# Editing a minibinder against a YadA-like adhesin

The binder covers a largely hydrophobic surface formed by a β-sheet and a neighbouring helix of the target, a trimeric autotransporter adhesin YadA-like C-terminal membrane anchor domain-containing protein from Dialister micraerophilus. All structures and outcomes here are computed, and none has been tested experimentally.

Target sequence: MDGIINRVSAGAAALSALRPISNGYDPDDKLDFSVGFGYYKGENAVAIGAYYRPGPNTIVSLGGVFNGDDNLFNAGLSFKLGKGNEAAMLSKKVLLGEVIRLTRINKEMAAKIELQEEKIAHQESMISEQDARLKKIEALLAVK

Starting binder, 90 residues: SSSSRPEANARVFDLLAEVLREVVEVLFETEVEDDPDDIKEDLRETLRRVLERNPDINVRVKGQRVTVEPDPDDPDSRIIRVWLELEVLN

Computed backbone of the complex, before any changes:
Amino acid sequence: MDGIINRVSAGAAALSALRPISNGYDPDDKLDFSVGFGYYKGENAVAIGAYYRPGPNTIVSLGGVFNGDDNLFNAGLSFKLGKGNEAAMLSKKVLLGEVIRLTRINKEMAAKIELQEEKIAHQESMISEQDARLKKIEALLAVK
Amino acid sequence: SSSSRPEANARVFDLLAEVLREVVEVLFETEVEDDPDDIKEDLRETLRRVLERNPDINVRVKGQRVTVEPDPDDPDSRIIRVWLELEVLN
Repeated sequence: MDGIINRVSAGAAALSALRPISNGYDPDDKLDFSVGFGYYKGENAVAIGAYYRPGPNTIVSLGGVFNGDDNLFNAGLSFKLGKGNEAAMLSKKVLLGEVIRLTRINKEMAAKIELQEEKIAHQESMISEQDARLKKIEALLAVK
Repeated sequence: SSSSRPEANARVFDLLAEVLREVVEVLFETEVEDDPDDIKEDLRETLRRVLERNPDINVRVKGQRVTVEPDPDDPDSRIIRVWLELEVLN
């Protein structure tokens, strides 16, 4: 019970930490990345988000929250449609291209998270080994 | 290990991308529904089709939201926002 509640709380904290840098369209900086971390009573969560604004009227987002076995994935699409099929067709081409691009970016971010998890697991193993050595030394010092 | 497999995470991103792409195809091909409820139904049906093609991906739809708002600077245009959230059940 408490572990599940703590994981959900850590995930919510991670999501609350996600803050895209851009508030609007910037032709020189169309892509935003955000990473959020949450911690609550021994549980950790990582949230990621990728946001792309190919123009002033379009945003595509893909993201996720990773807190052990309970992963959450999200997608968002915002676009402006005007009159006339020509404007819609240009927006469609842009949106389809950006879905592909964001998918590639999120796969790369997910792979980086996997590598970080491997690093953390290795570091935890090293800490556990060091703790065992310290406990052995403490035991030796207590025996006189 | 207790963490999800990295291949499973990549598969869910691919599934979301497939859903988004098909939603774009539907919405832009049909000269556009103005009603958020109709768009939400198209999203739900697209999700169903994609999930049927990917029976090994076990997900629950945790949330979906559609809004359609007029563009205050261009009354002949509207702004459509679609949001989807999936929870992995494996």

The binder's second strand pairs backbone to backbone with the target strand running from Asn71 to Leu81, while its first helix lies against both the sheet and the target helix. Each variant edits the current lead, the best binder so far, and is compared with it. Edits carry forward only when a variant becomes the lead.

## 1. Asp14Leu and Arg21Ala

With Asp14Leu and Arg21Ala, the complex is predicted to stay about as stable as before. Binder position 14 trades a salt bridge with target Lys107 for packing against target Thr103, and position 21 shifts from target Leu96 to Val99. The new nonpolar contacts may offset those lost.

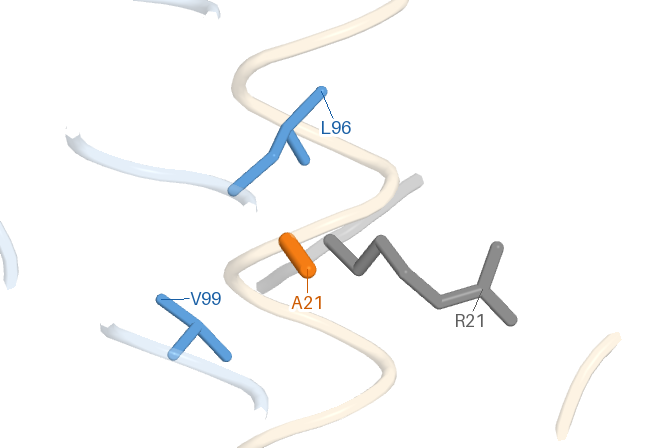
Arg21Ala beside target Leu96 and Val99, with the old side chain gray, the new one orange and target residues blue. The close-ups each come from a single predicted structure, whose polar contacts are dashed; some don't hold up in repeat predictions, and the text doesn't count them.

## 2. Thr30Ser and Val88Leu

For Thr30Ser and Val88Leu, the prediction is enhanced binding, and this variant becomes the current lead. Binder loop position 30 has no steady target contact in either form. Strand position 88 keeps its backbone hydrogen bond to target Asn71 and gains no partner, so the contacts do not explain the improvement.

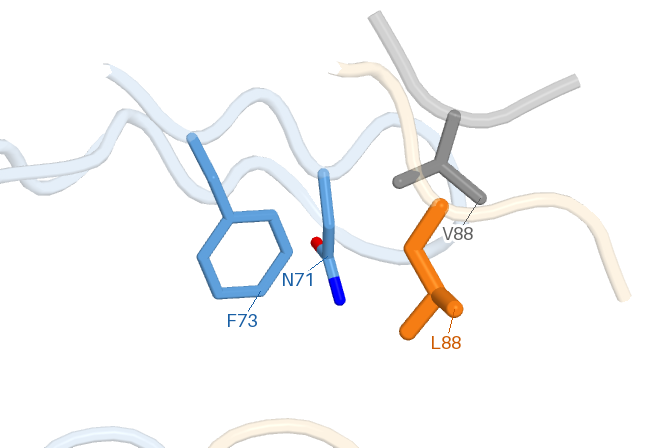
Val88Leu with target Asn71 and Phe73.

## 3. Asn9Lys and Leu16Met

When Asn9Lys and Leu16Met enter the current lead, predicted binding improves, and both are kept. In the binder helix, Lys9 still meets target Phe73, but also reaches target Phe66 and forms a salt bridge with target Glu114. Binder Met16 touches the same sheet residues as leucine did. The lysine's length and charge may help, though neither edit is tested alone.

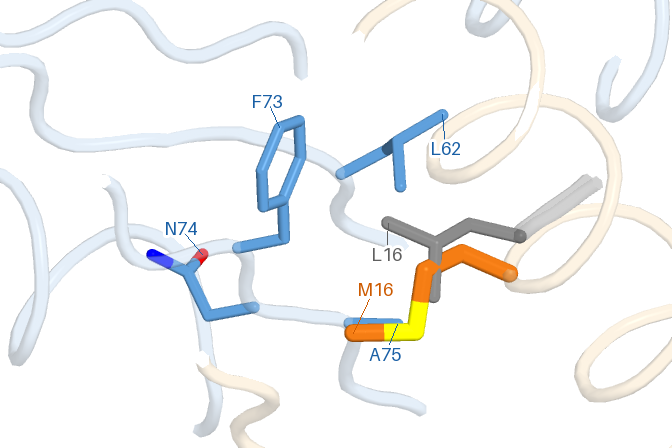
Leu16Met with target Leu62, Phe73, Asn74 and Ala75.

## 4. Arg81Val, Glu85Arg and Leu86Gln

Owing to Arg81Val, Glu85Arg and Leu86Gln, the modelled complex weakens greatly. All sit in the pairing strand, where binder Arg81 rests on target Ser78, Glu85 grazes target Leu72 to Asn74, and Leu86 bonds to the backbone of target Phe73. The variant cannot be placed reliably on the target, leaving its contacts and the responsible edit unknown.

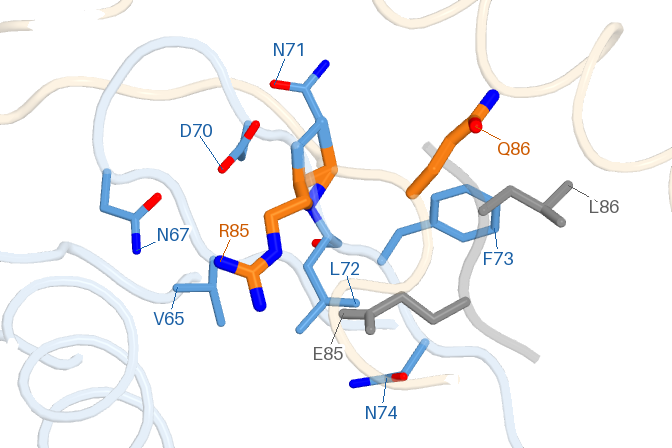
Leu86Gln and Glu85Arg with target residues including Asn71, Leu72, Phe73 and Asn74.

## 5. Ile80Leu and Leu84Ala

For Ile80Leu and Leu84Ala, the prediction is reduced binding. These strand positions keep their backbone bonds to target Phe79 and Ala75, respectively, but binder Phe28 loses contact with target Phe79. Altered side-chain shape or bulk may disturb how the binder helix sits over the sheet.

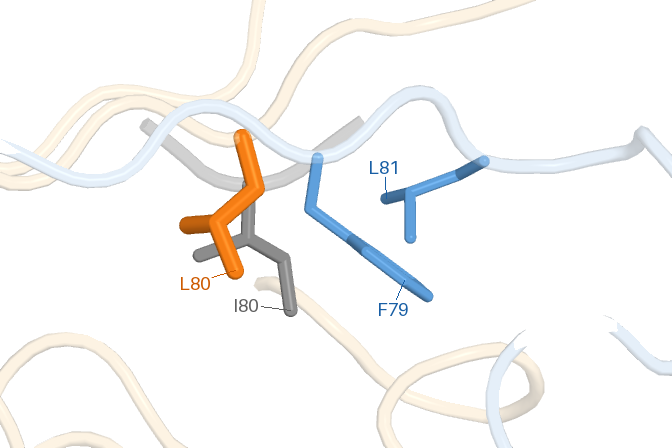
Ile80Leu with target Phe79 and Leu81.

## 6. Arg21Leu, Glu25Ser and Asp74Leu

When Arg21Leu, Glu25Ser and Asp74Leu are introduced, predicted binding declines sharply. Binder Leu21 still meets target Leu96, Ser25 replaces a salt bridge to target Lys92 with a hydrogen bond, and loop residue Leu74 gives up the bridge to target Lys80. Binder Met16, Leu20 and Leu27 also lose contact with target Leu62, Val60 and Leu77, respectively, so looser helix packing may contribute.

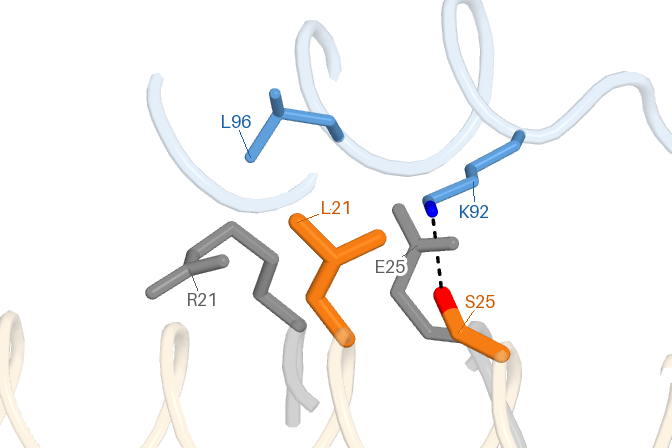
Arg21Leu and Glu25Ser with target Lys92 and Leu96.

## 7. Pro6Ile, Lys9Asn and Trp83Phe

Owing to Pro6Ile, Lys9Asn and Trp83Phe, the modelled complex strengthens, making this variant the current lead. Where proline met only target Glu114, binder Ile6 also covers target Ala111 and Leu115. The restored Asn9 exchanges its salt bridge for hydrogen bonds to target Asn71 and Glu114. Binder Phe83 settles against target Asn74, and binder Ser2 engages target Glu114 and Glu118. Broader coverage of the target helix plausibly helps, but no edit is isolated.

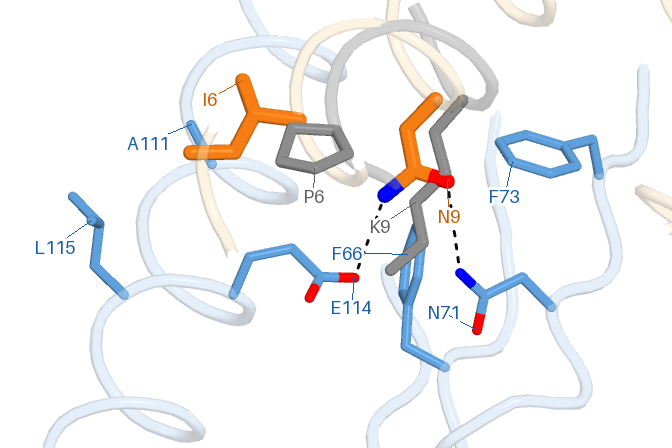
Lys9Asn and Pro6Ile with target Phe66, Asn71, Phe73, Ala111, Glu114 and Leu115.

## 8. Ala17Gly and Val23Thr

For Ala17Gly and Val23Thr, the prediction is essentially unchanged binding. Without its methyl group, binder position 17 only brushes target Thr103, while Thr23 sits more closely against target Leu77. These small changes along the binder helix may cancel.

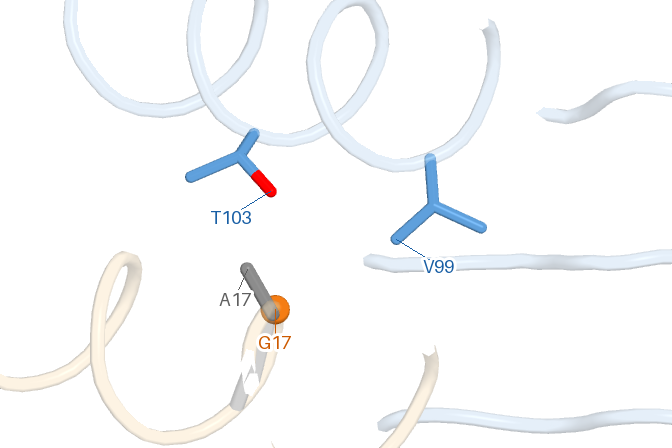
Ala17Gly with target Val99 and Thr103.

## 9. Val24Leu and Leu84His

When Val24Leu and Leu84His enter the current lead, predicted binding holds steady. Binder Leu24 stays against target Leu95 and Leu96 and trades target Lys92 for Leu77. Binder His84 preserves the backbone bond to target Ala75. Histidine may supply bulk that alanine lacked in variant 5, or that loss may have come from Ile80Leu.

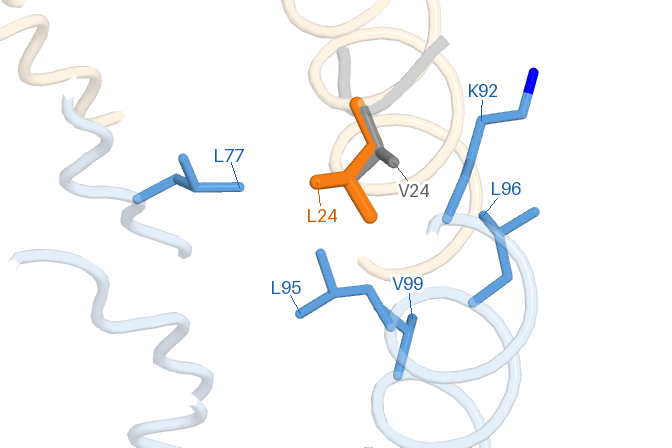
Val24Leu with target Leu77, Lys92, Leu95, Leu96 and Val99.

## 10. Val82Gln and Leu86Phe

With Val82Gln and Leu86Phe, the complex is predicted to remain about as strong. The new residues retain their bonds to target Leu77 and Phe73, respectively. These bonds use backbone atoms, which may explain why quite different side chains are accommodated.

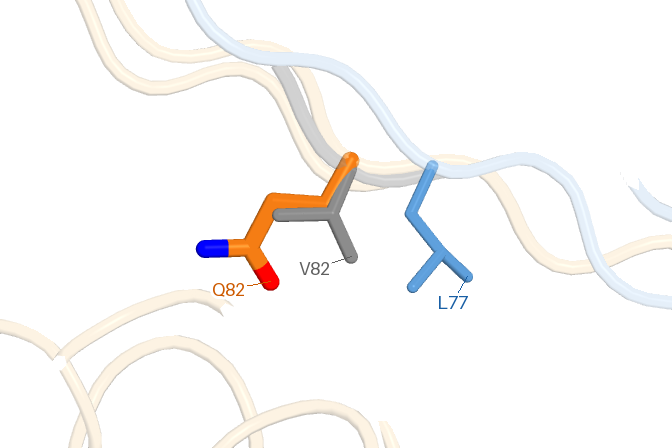
Val82Gln with target Leu77.

## 11. Phe28Leu and Asp71Gly

For Phe28Leu and Asp71Gly, the prediction is little effect on binding. Binder Leu28 loses target Leu90 but still covers target Phe79, Lys92 and Leu95. Binder positions 71 and 74 both lose their salt bridges to target Lys80, suggesting that those bridges are dispensable here.

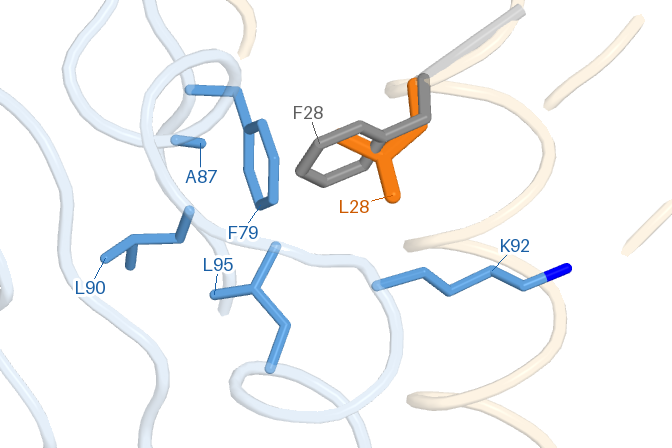
Phe28Leu with target Phe79, Ala87, Leu90, Lys92 and Leu95.

## 12. Met16Leu and Val32Pro

When Met16Leu and Val32Pro are introduced, predicted binding stays level. Binder Leu16 occupies the same patch of sheet as methionine, consistent with their similar size and hydrophobicity. In the binder loop, Pro32 keeps target Leu81 and Gly82 but no longer reaches target Lys83.

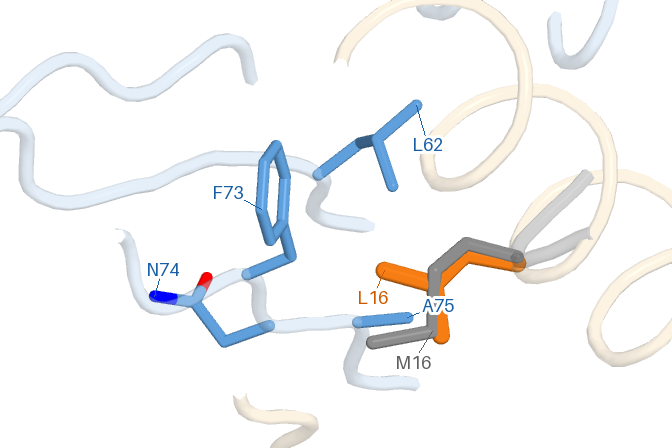
Met16Leu with target Leu62, Phe73, Asn74 and Ala75.

## 13. Phe13Met, Phe28Asn and Ile80Tyr

With Phe13Met, Phe28Asn and Ile80Tyr, the modelled complex weakens greatly. Binder Met13 loses target Leu62 and Gly63 while gaining Ala110, and the small, polar Asn28 scarcely reaches the patch around target Phe79. Binder Tyr80 keeps the contacts of isoleucine. Lost hydrophobic packing at positions 13 and 28 is a likely cause, although the edits cannot be separated.

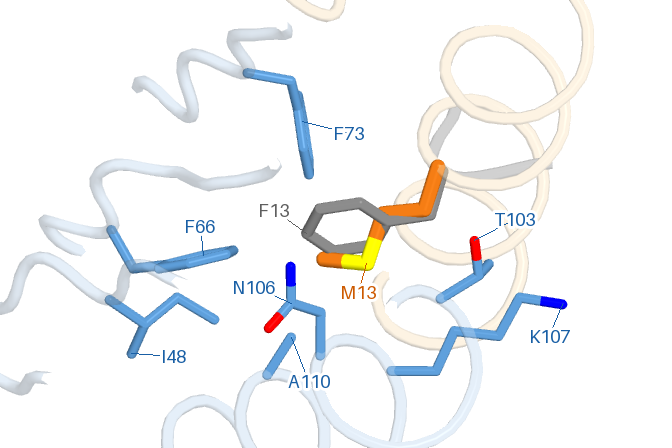
Phe13Met with target residues including Phe66, Phe73, Asn106, Lys107 and Ala110.

## 14. Glu85Leu and Leu88Ser

For Glu85Leu and Leu88Ser, the prediction is no appreciable change in binding. Binder Leu85 now rests on target Asn74. Binder Ser88 stays paired with target Asn71 and adds a side-chain hydrogen bond to its backbone, so this end of the strand appears not to require a hydrophobic residue.

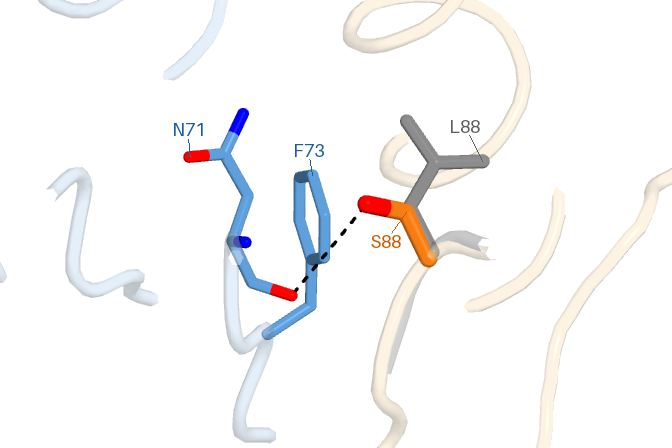
Leu88Ser with target Asn71 and Phe73.

## 15. Met16Leu and Arg78Leu

When Met16Leu and Arg78Leu enter the current lead, predicted binding holds steady. Binder Leu78 keeps its backbone bond to target Leu81 and adds packing there, without evident benefit. Binder Leu16 again matches the contacts of methionine, suggesting that either residue serves.

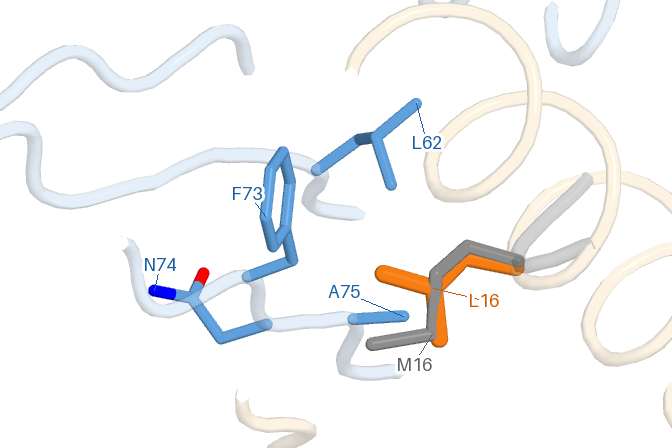
Met16Leu beside target Leu62, Phe73, Asn74 and Ala75.

## 16. Asp71Arg and Glu85Tyr

Owing to Asp71Arg and Glu85Tyr, the modelled complex becomes far weaker. Binder Arg71 hydrogen-bonds to target Asn57 but puts positive charge beside target Lys80, while Tyr85 lies against target Asn74. As in variant 6, binder Leu20 and Leu27 lose target Val60 and Leu77. Since glycine is tolerated at binder position 71, repulsion is a likelier cause than the missing salt bridge, though the tyrosine may also contribute.

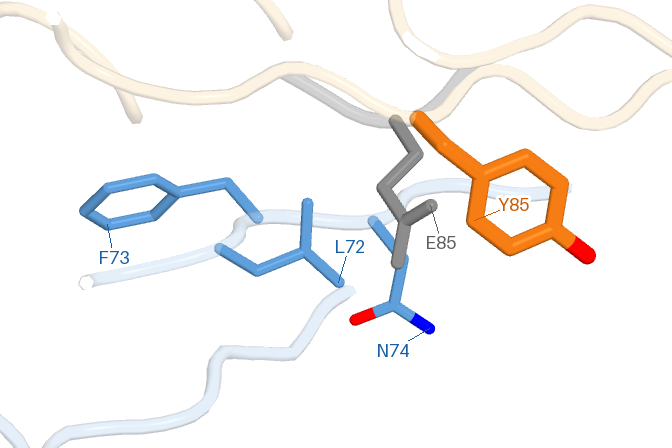
Glu85Tyr with target Leu72, Phe73 and Asn74.

## The final design and what the target wants

Variant 7 is the best design, with a confidently modelled interface and far better predicted binding than the start. It carries Pro6Ile, Leu16Met, Thr30Ser, Trp83Phe and Val88Leu, with position 9 back to asparagine.

Final binder: SSSSRIEANARVFDLMAEVLREVVEVLFESEVEDDPDDIKEDLRETLRRVLERNPDINVRVKGQRVTVEPDPDDPDSRIIRVFLELELLN

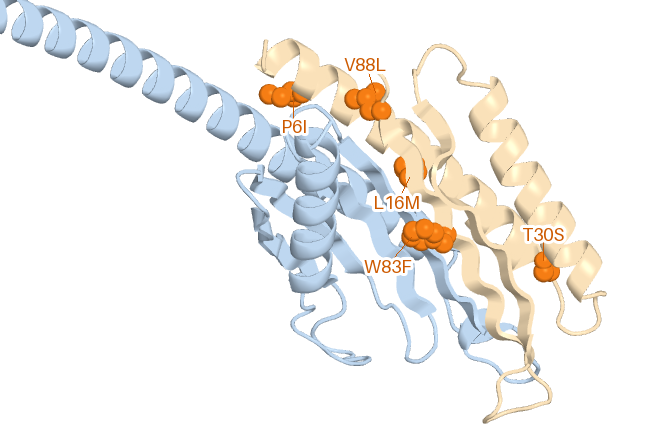
The final complex, with the target pale blue, the binder pale orange and side chains that differ from the start as orange spheres.

The predictions favor a binder strand that extends the target sheet through backbone bonds at alternating positions from 78 to 88. Several of these accept other side chains, although Ile80 is best retained, since both variants replacing it fare worse.

They also favor a hydrophobic face on the binder helix: Phe13 and methionine or leucine at 16 near target Phe73, aliphatic residues at 20, 24 and 27, and phenylalanine or leucine at 28 near target Phe79. In the best design, nonpolar Ile6 and hydrogen-bonding Ser2 and Asn9 extend the interface around target Glu114.

The changes to avoid, all inferred from combined edits, are shrinking Phe13 while making position 28 polar, placing positive charge beside target Lys80, combining Arg81Val, Glu85Arg and Leu86Gln, and loosening the binder helix from target Val60 and Leu77.